A minibinder against a TNase-like domain-containing protein from Phytohabitans

We start with a 64-residue minibinder that lays its three-stranded sheet across helices and loops of the target, a TNase-like domain-containing protein from Phytohabitans.

Here is the target, which may be one domain of the full protein: MSAIRYSAAALLASALVAPGGTAHAPVGVGTVTHISDGDTIVVSTVAEPVRLLGIDAPEDPADCGGPDATHFATITLEGREVTLTTDPTQASHDRYGRLLAYATLTDGTNYSVAAAEVGVVRAYTFEKPVQLAGEIAAAEQRAKSGGLGIWGPPCYAE

And here is the starting design: MKEIEKKIEEEIKKGERLVYIEDITEKEMKEAEEYLAKNHPDYLLLVIEIPGSGRFTLVLARKR

Predicted complex (target, then binder):
């Protein structure tokens, strides 16, 4: 199996179909202006930092894989337009005041799923699973099975 | 050897487990997909389209 593609067709189907469609109410569209680490970003239309839902990046630089997670976020998100969507099963903000949201690129790529797919983050649940927990966990399992990112050398995460 | 194939080999030689090739055309992306499947099955290919450009970023993730 050669490639996993995220396509603009998925964006059209999920985000802009009609008023009252199946998508969550987006918080807004903005440009990613700063990558704090592999699961925390700053977006031009949001005053507070954004904590990306459903994933947990290793600490940069303290944990094995932390710098790789930050670099992946940088290449894929920095300077790019994203749609931020909250999850109604979760609080809007965490105890640190960060906005809890998914970031979706204009090609339909959900960042949390993509990061899990290449093995730079873990799937993460705080008190109850996020709505995309199944999809993120499936991506994580594929990464684990392939020994990608933190699941292979040198981290060999469990 | 096609230009994208040379670039893939050049980047893989650097030894990183995540390899990034940015700002490529759709034709180059399709060539890369075919080339990697045949010559480097030990990599996962993730393809992300650059918004509004018809251009792509490739992420090659080393398996195992």
């Amino acid at each position: 199996m050669s490639a996993i593609r995220y396509s603009a067709a998925a964006l059209l189907a999920s985000a802009l179909v009609a008023p009252g469609g199946t998508a969550h109410a987006p918080v807004g569209v903005g440009t990613v202006t700063h990558i704090s680490d592999g699961d925390t970003i700053v977006v031009s239309t949001v005053a507070e930092p954004v904590r990306l839902l459903g994933i947990d990046a290793p600490e940069d630089p303290a944990d094995c894989g932390g710098p790789d997670a930050t670099h992946f976020a940088t290449i894929t998100l920095e300077g790019r337009e994203v749609t931020l969507t909250t999850d109604p099963t979760q609080a809007s903000h965490d105890r640190y005041g960060r906005l809890l949201a998914y970031a979706t690129l204009t090609d339909g790529t959900n960042y949390s799923v993509a990061a899990a797919e290449v093995g730079v983050v873990r799937a993460y649940t705080f008190e109850k699973p996020v709505q995309l927990a199944g999809e993120i966990a499936a991506a994580e399992q594929r990464a684990k099975s392939g020994g990608l990112g933190i699941w292979g050398p040198p981290c060999y995460a469990e | 050897m096609k230009e994208i194939e040379k670039k893939i080999e050049e980047e893989i030689k650097k030894g990183e487990r995540l390899v990034y090739i940015e700002d490529i055309t759709e034709k180059e992306m399709k060539e890369a997909e075919e080339y990697l499947a045949k010559n480097h099955p030990d990599y996962l290919l993730l393809v992300i389209e650059i918004p509004g450009s018809g251009r792509f970023t490739l992420v090659l993730a080393r398996k195992r």

At the centre of the interface, binder residues Tyr20, Leu46 and Val59 gather around the target's Phe72. To one side, the binder's Leu44 and Lys63 rest against target Leu148, while its Arg17 and Arg64 hydrogen-bond to the backbone of the same loop. To the other, its Glu49 and Pro51 meet the target's Asp107 and Thr106. The structures and binding effects we will discuss may be plausible, but all are computed, not measured. Each candidate makes one swap in the working design, the best binder up to that point, and is compared with it.

1. We change the binder's last residue, Arg64, to Thr, and this is predicted to stabilize the complex greatly. Threonine keeps the backbone hydrogen bond with target Gly146, adds a hydrogen bond to the backbone of Gly147 and settles against Pro153. A short polar side chain seems to fit this loop better than a long, mobile one. Elsewhere, binder Leu18, Leu46 and Ala61 gain contact with target Val118, Ile4 and Leu148, respectively. We carry Thr64 forward.

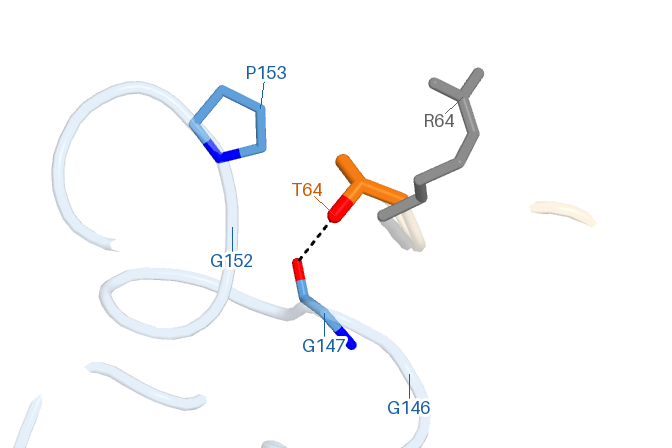
Arg64 to Thr, with the old side chain in gray, the new one in orange, and target Gly146, Gly147, Gly152 and Pro153 in blue. Throughout, dashed lines are the polar contacts of just the one model drawn; the discussion ignores those that don't recur across predictions.

2. Next door, Lys63 to Met is predicted to destabilize the complex severely. The lysine lies against target Leu148, whereas with methionine the binder cannot be placed reliably. Methionine could in principle offer similar nonpolar contact, so the charge may matter, but we have no dependable new contacts to check that against. Lys63 stays.

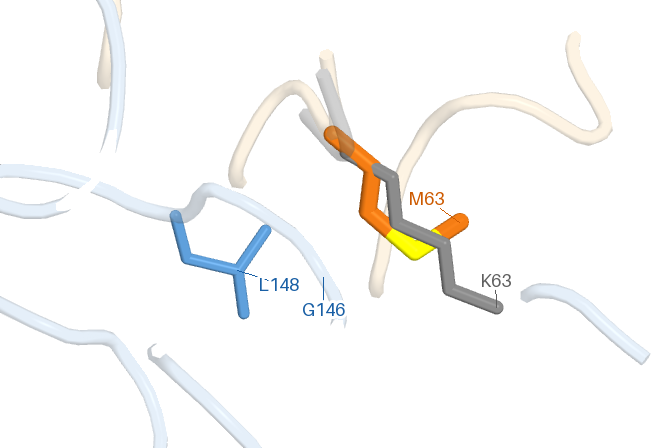
Lys63 to Met, beside target Gly146 and Leu148.

3. Glu49 to Lys reverses a charge on the second strand, and the prediction is a much less stable complex. Both residues touch target Asp107 and hydrogen-bond to it through their backbone. The losses fall nearby: binder Leu46 leaves target Ile4, and binder Val47 loses its backbone hydrogen bond with Ile4 and its contact with target Arg5. Perhaps the new positive charge repels Arg5 and loosens the target's N-terminal segment. We keep the glutamate.

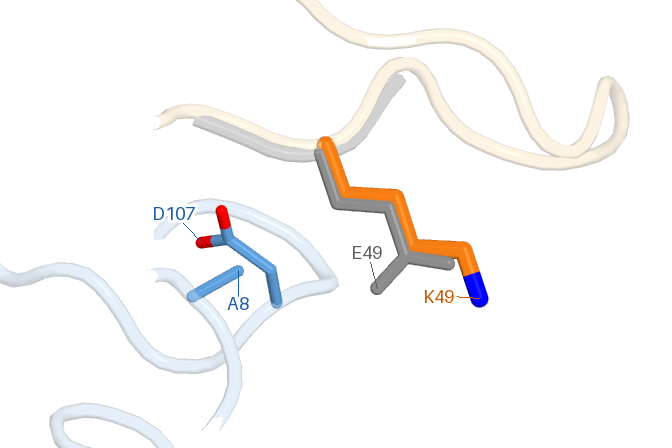
Glu49 to Lys, with target Ala8 and Asp107.

4. Swapping Arg62 to Met, on the third strand, is predicted to destabilize the complex strongly. Either side chain only grazes target Gly147 and Leu148. Binder Leu18 loses target Val118 and binder Glu49 no longer nestles against target Asp107, while binder Arg17 picks up target Gly152. These scattered changes do not explain so large an effect. The working design is unchanged.

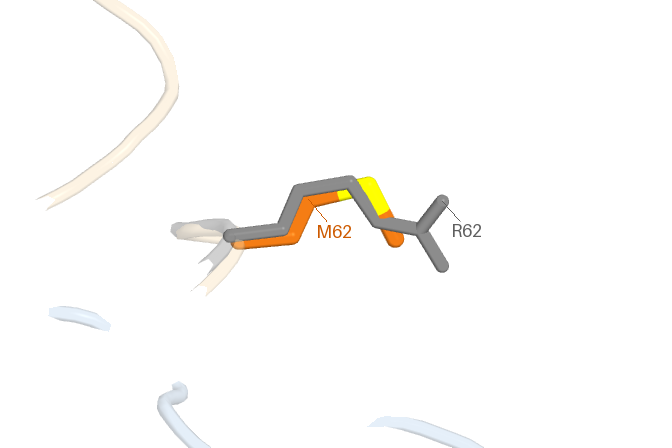
Arg62 to Met, with no target residue near enough to be drawn.

5. In the binder's second helix, Ala37 to Leu brings a large predicted destabilization. Neither residue has a lasting contact with the target, yet binder Leu18 and Ala61 both lose target Val118, and binder Leu46 loses target Ile4. The extra bulk may disturb the interface indirectly, so the alanine remains.

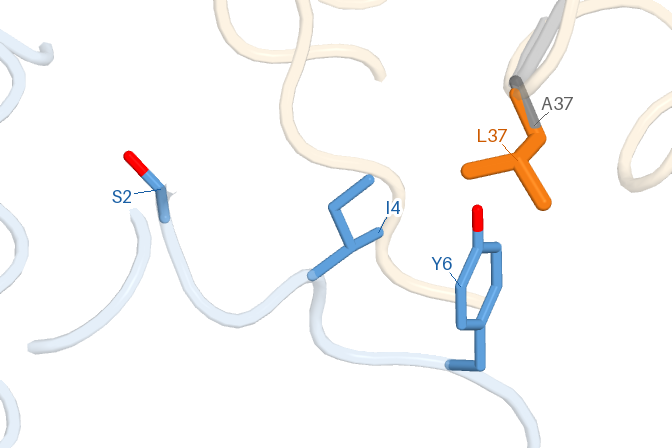
Ala37 to Leu, shown with target Ser2, Ile4 and Tyr6.

6. This candidate takes Leu44 to Asn and is predicted to destabilize the complex sharply. From the second strand, leucine touches the target's Ile4, Glu117 and Leu148. With asparagine, no trustworthy bound arrangement emerges. The two side chains are of broadly similar size, which suggests that leucine's hydrophobic surface is what counts here. We retain Leu44.

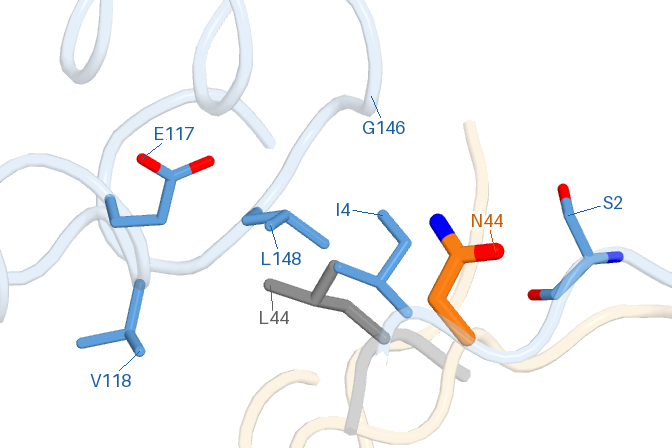
Leu44 to Asn, among target residues including Ile4, Glu117, Val118 and Leu148.

7. Pro51 to Glu, in the loop after the second strand, is predicted to stabilize the complex. Proline rests on target Thr106; glutamate instead lies along target Arg80 and hydrogen-bonds to the backbone of Glu81. Binder Ile48 also gains target Leu105. In exchange, binder Thr57 gives up its hydrogen bond to Arg80, and binder Glu49 its snug contact with target Asp107. A longer, acidic side chain plausibly suits an edge that offers both an arginine and accessible backbone. Glu51 joins Thr64 in the working design.

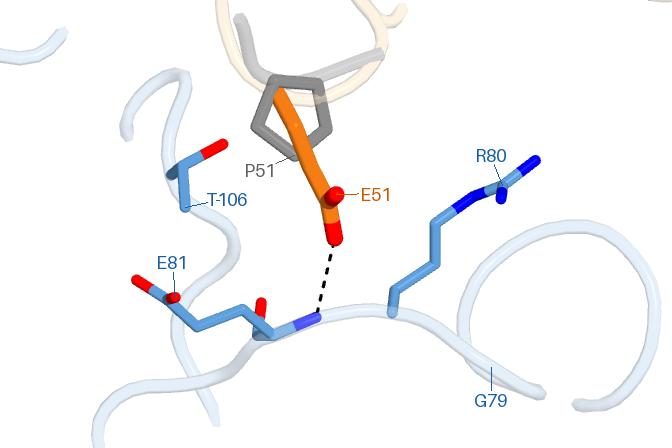
Pro51 to Glu, with target Gly79, Arg80, Glu81 and Thr106.

8. On the first strand we change Leu18 to Asp, and the predicted stability of the complex falls steeply. Leucine covers the target's Val118 and Val120, while the aspartate candidate has no convincing placement. The likely difficulty is that a carboxylate must shed water to approach those valines, which offer it nothing polar in return. We leave this swap behind.

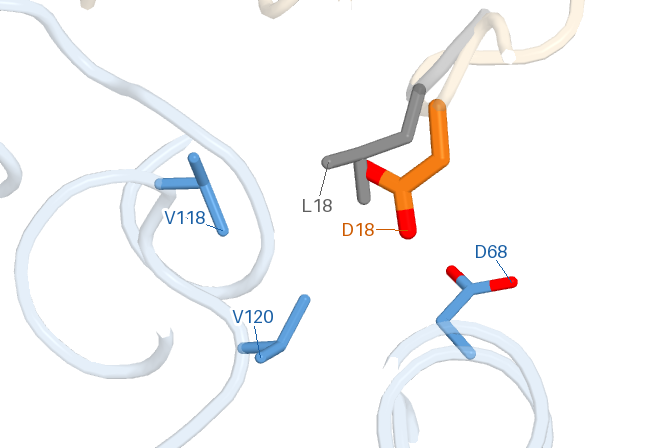
Leu18 to Asp, with the variant laid onto the earlier design's pose beside target Asp68, Val118 and Val120.

9. Arg17 to Lys is predicted to leave the complex about as stable as before. In the current working design, arginine forms a salt bridge with target Asp68 and touches Gly149 and Pro154. Lysine keeps the Gly149 contact and trades the others for hydrogen bonds to the target backbone at Gly149 and Pro153. The two arrangements appear comparable, and we continue with arginine.

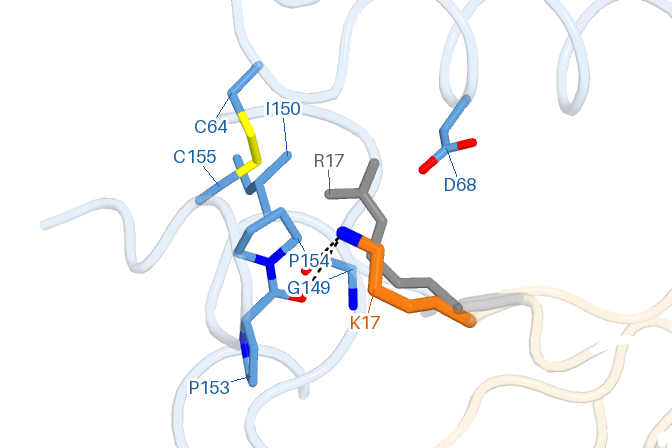
Arg17 to Lys, with target residues including Asp68, Gly149, Pro153 and Pro154.

10. With Tyr20 to Leu, the complex is predicted to be heavily destabilized. Tyrosine spans His71, Phe72 and Ile75 on a target helix, but leucine reaches only Ile75. Binder Arg17, Leu18 and Glu51 also lose contact with target Pro154, Val118 and Arg80, respectively. A new salt bridge from binder Glu22 to Arg80 does not make up the difference. The broad ring probably covers this helix in a way leucine cannot, and Tyr20 stays.

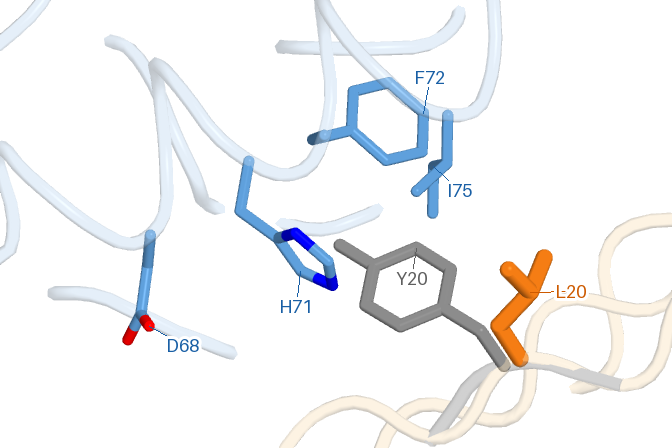
Tyr20 to Leu, facing target Asp68, His71, Phe72 and Ile75.

11. Thr57 to Leu makes no appreciable difference to predicted stability. Threonine just brushes target Ile75, whereas leucine sits against both Ile75 and Thr76; meanwhile, binder Arg17 loses target Gly149. Notice that added nonpolar contact need not bring a net gain. The working design keeps its threonine.

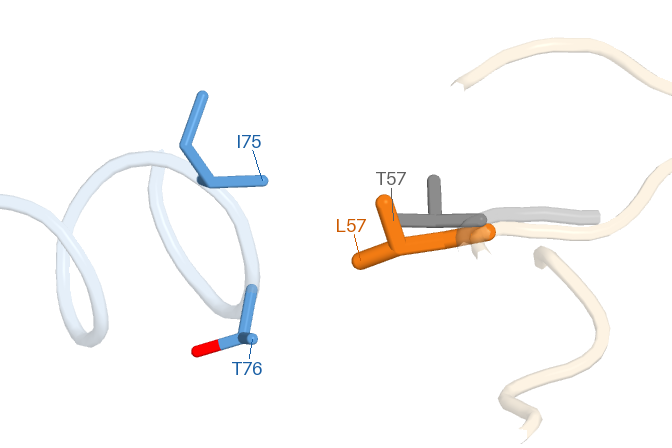
Thr57 to Leu, next to target Ile75 and Thr76.

12. In the middle of the second strand, Leu46 to Glu is predicted to destabilize the complex greatly. Leucine is nested among the target's Ile4, Tyr6, Phe72 and Val118. With glutamate, the binder's position becomes uncertain, presumably because burying a charge in that hydrophobic cluster costs too much. Leu46 is retained.

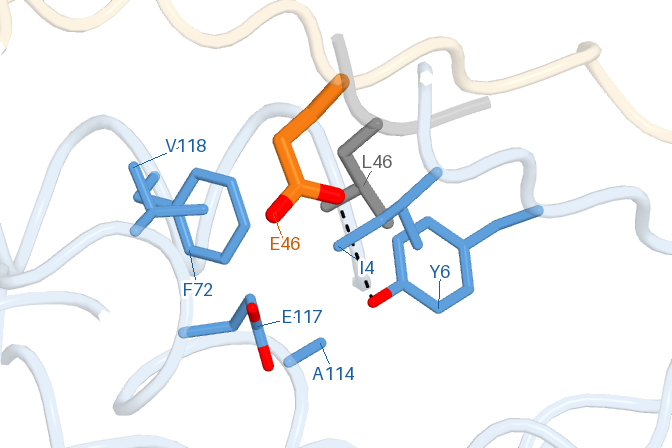
Leu46 to Glu, amid target residues including Ile4, Tyr6, Phe72 and Val118.

13. Now we take Tyr20 to Met, and a far less stable complex is predicted. Like leucine, methionine keeps target Ile75 but misses His71 and Phe72, and binder Glu22 again pairs with target Arg80. Binder Arg17 moves from target Asp68, Gly149 and Pro154 to the backbone of Gly147 and Pro153. Since a branched and a flexible side chain lose the same helix contacts, we can infer that hydrophobicity alone does not replace the ring. We stay with tyrosine.

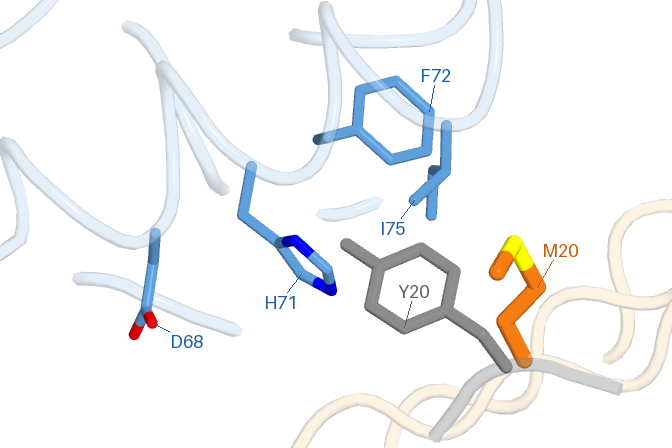
Tyr20 to Met, alongside target Asp68, His71, Phe72 and Ile75.

14. Trimming Arg62 to Ala is predicted neither to stabilize nor to destabilize the complex noticeably. The position still only skims target Gly147 and Leu148, and binder Arg17 again shifts toward target Gly147 and Pro153. The arginine side chain at 62 thus looks dispensable, so its removal alone cannot account for the methionine result. We do not carry this swap forward.

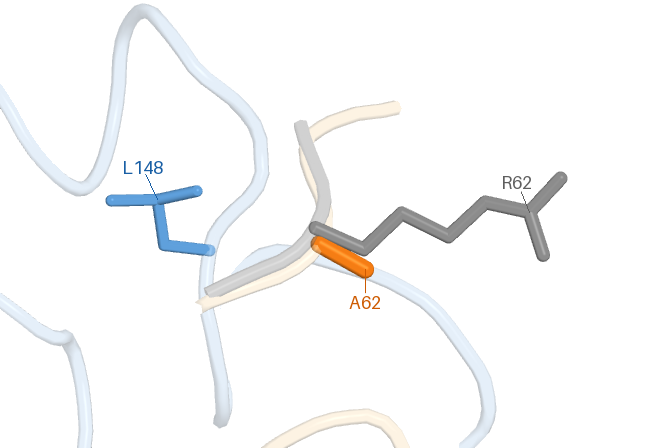
Arg62 to Ala, near target Leu148.

15. When Val59 goes to Ile, predicted stability holds roughly level. Both residues contact target Phe72 from the third strand, so the extra carbon seems to fit without finding a new partner. Binder Arg17 exchanges target Asp68 and Pro154 for hydrogen bonds to the backbone of Gly147 and Pro153. Valine remains in place.

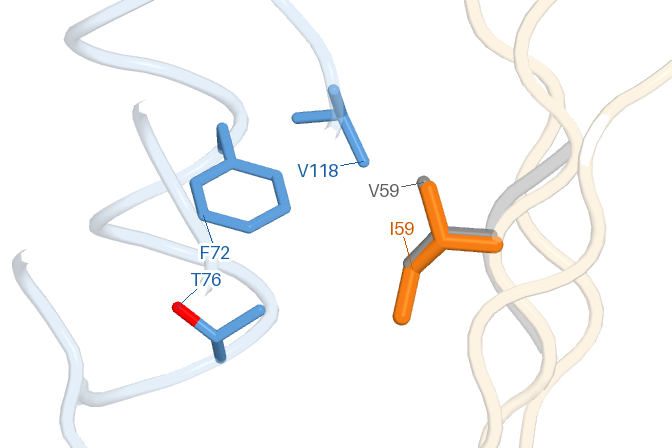
Val59 to Ile, with target Phe72, Thr76 and Val118.

16. Leu44 to Gly is predicted to destabilize the complex by a wide margin. Leucine bridges target Ile4 and Leu148; glycine maintains no contact, and the binder shifts on the target. Along the same strand, binder Leu45 loses target Ala3, binder Leu46 loses target Ile4, and binder Val47 loses its backbone hydrogen bond with Ile4. Together with the asparagine result, this suggests that a sizeable hydrophobic side chain here helps hold the interface together. We keep the leucine.

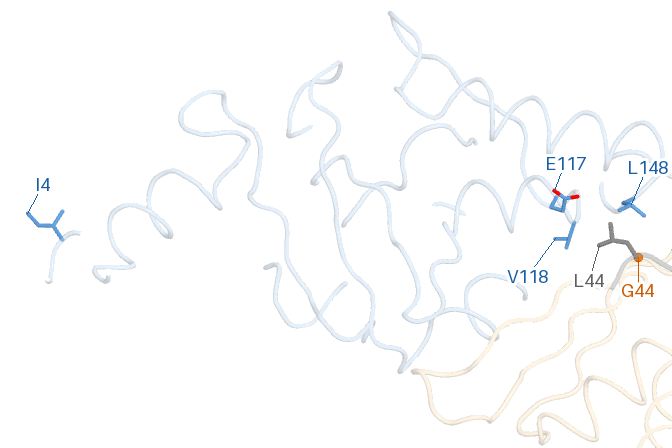
Leu44 to Gly, with target Ile4, Glu117, Val118 and Leu148.

17. Back in the second helix, Met29 to Trp has a roughly neutral predicted effect on the complex. Methionine scarcely reaches target Arg5, while tryptophan leans on target Ala3. Binder Glu33 gains a hydrogen bond to the Ala3 backbone, and binder Arg17 loses target Gly149. These peripheral contacts apparently add little overall, and Met29 stays.

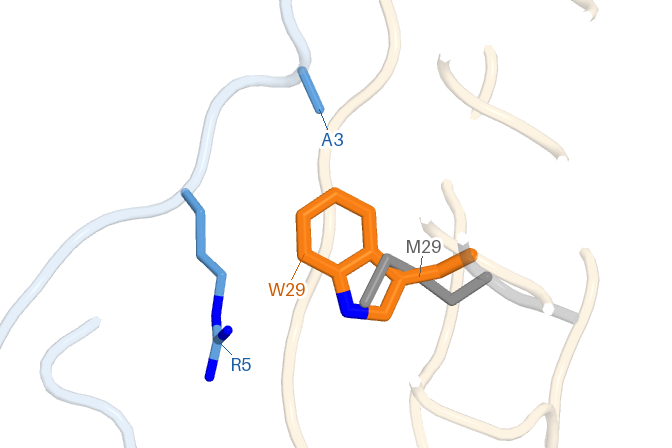
Met29 to Trp, beside target Ala3 and Arg5.

18. For Arg62 to Phe, the prediction is essentially unchanged stability. The ring, like arginine, makes only glancing contact with target Gly147 and Leu148, and binder Arg17 rearranges as it does in the Ala62 candidate. With both a small and a bulky replacement tolerated, the methionine result remains unexplained. The working design retains Arg62.

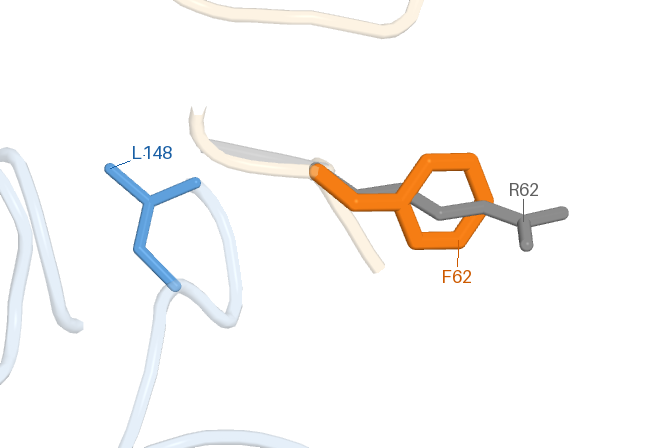
Arg62 to Phe, shown with target Leu148.

The best design overall is candidate 7, which combines Arg64 to Thr with Pro51 to Glu. It is predicted to form a far more stable complex than the starting design, and its interface is modelled with confidence.

Here is its sequence: MKEIEKKIEEEIKKGERLVYIEDITEKEMKEAEEYLAKNHPDYLLLVIEIEGSGRFTLVLARKT

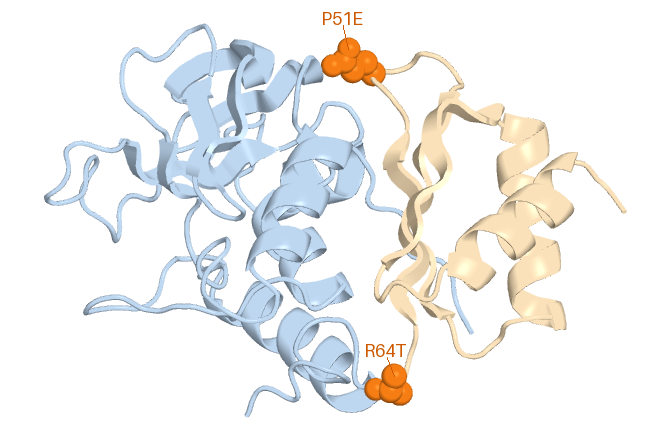
The whole final complex, with the target in pale blue, the binder in pale orange, and the changed side chains, Glu51 and Thr64, as orange spheres.

So what does this target want from a binder? The predictions favor a sheet with a hydrophobic centre: binder Leu18 over target Val118 and Val120, binder Leu44 between target Ile4 and Leu148, and binder Leu46 among target Ile4, Tyr6, Phe72 and Val118. At binder position 20 they favor tyrosine's broad ring across target His71, Phe72 and Ile75, while either valine or isoleucine serves at 59.

Around that centre, the predicted gains come from polar side chains that reach the target's backbone: a short threonine at 64 and a longer glutamate at 51. The predictions also favor keeping binder Lys63 and Glu49, the latter forming a salt bridge with target Arg5 in the final model. Binder position 17 accepts arginine or lysine, and extra bulk at 29 or 57 brings no clear benefit.

The swaps to avoid, on these predictions, are those that put a negative charge at binder position 18 or 46, make 44 polar or strip its side chain, replace the ring at 20 with an aliphatic chain, or reverse the charge at 49. Leucine at 37 and methionine at 62 or 63 are also disfavored, though the contacts give less insight into why.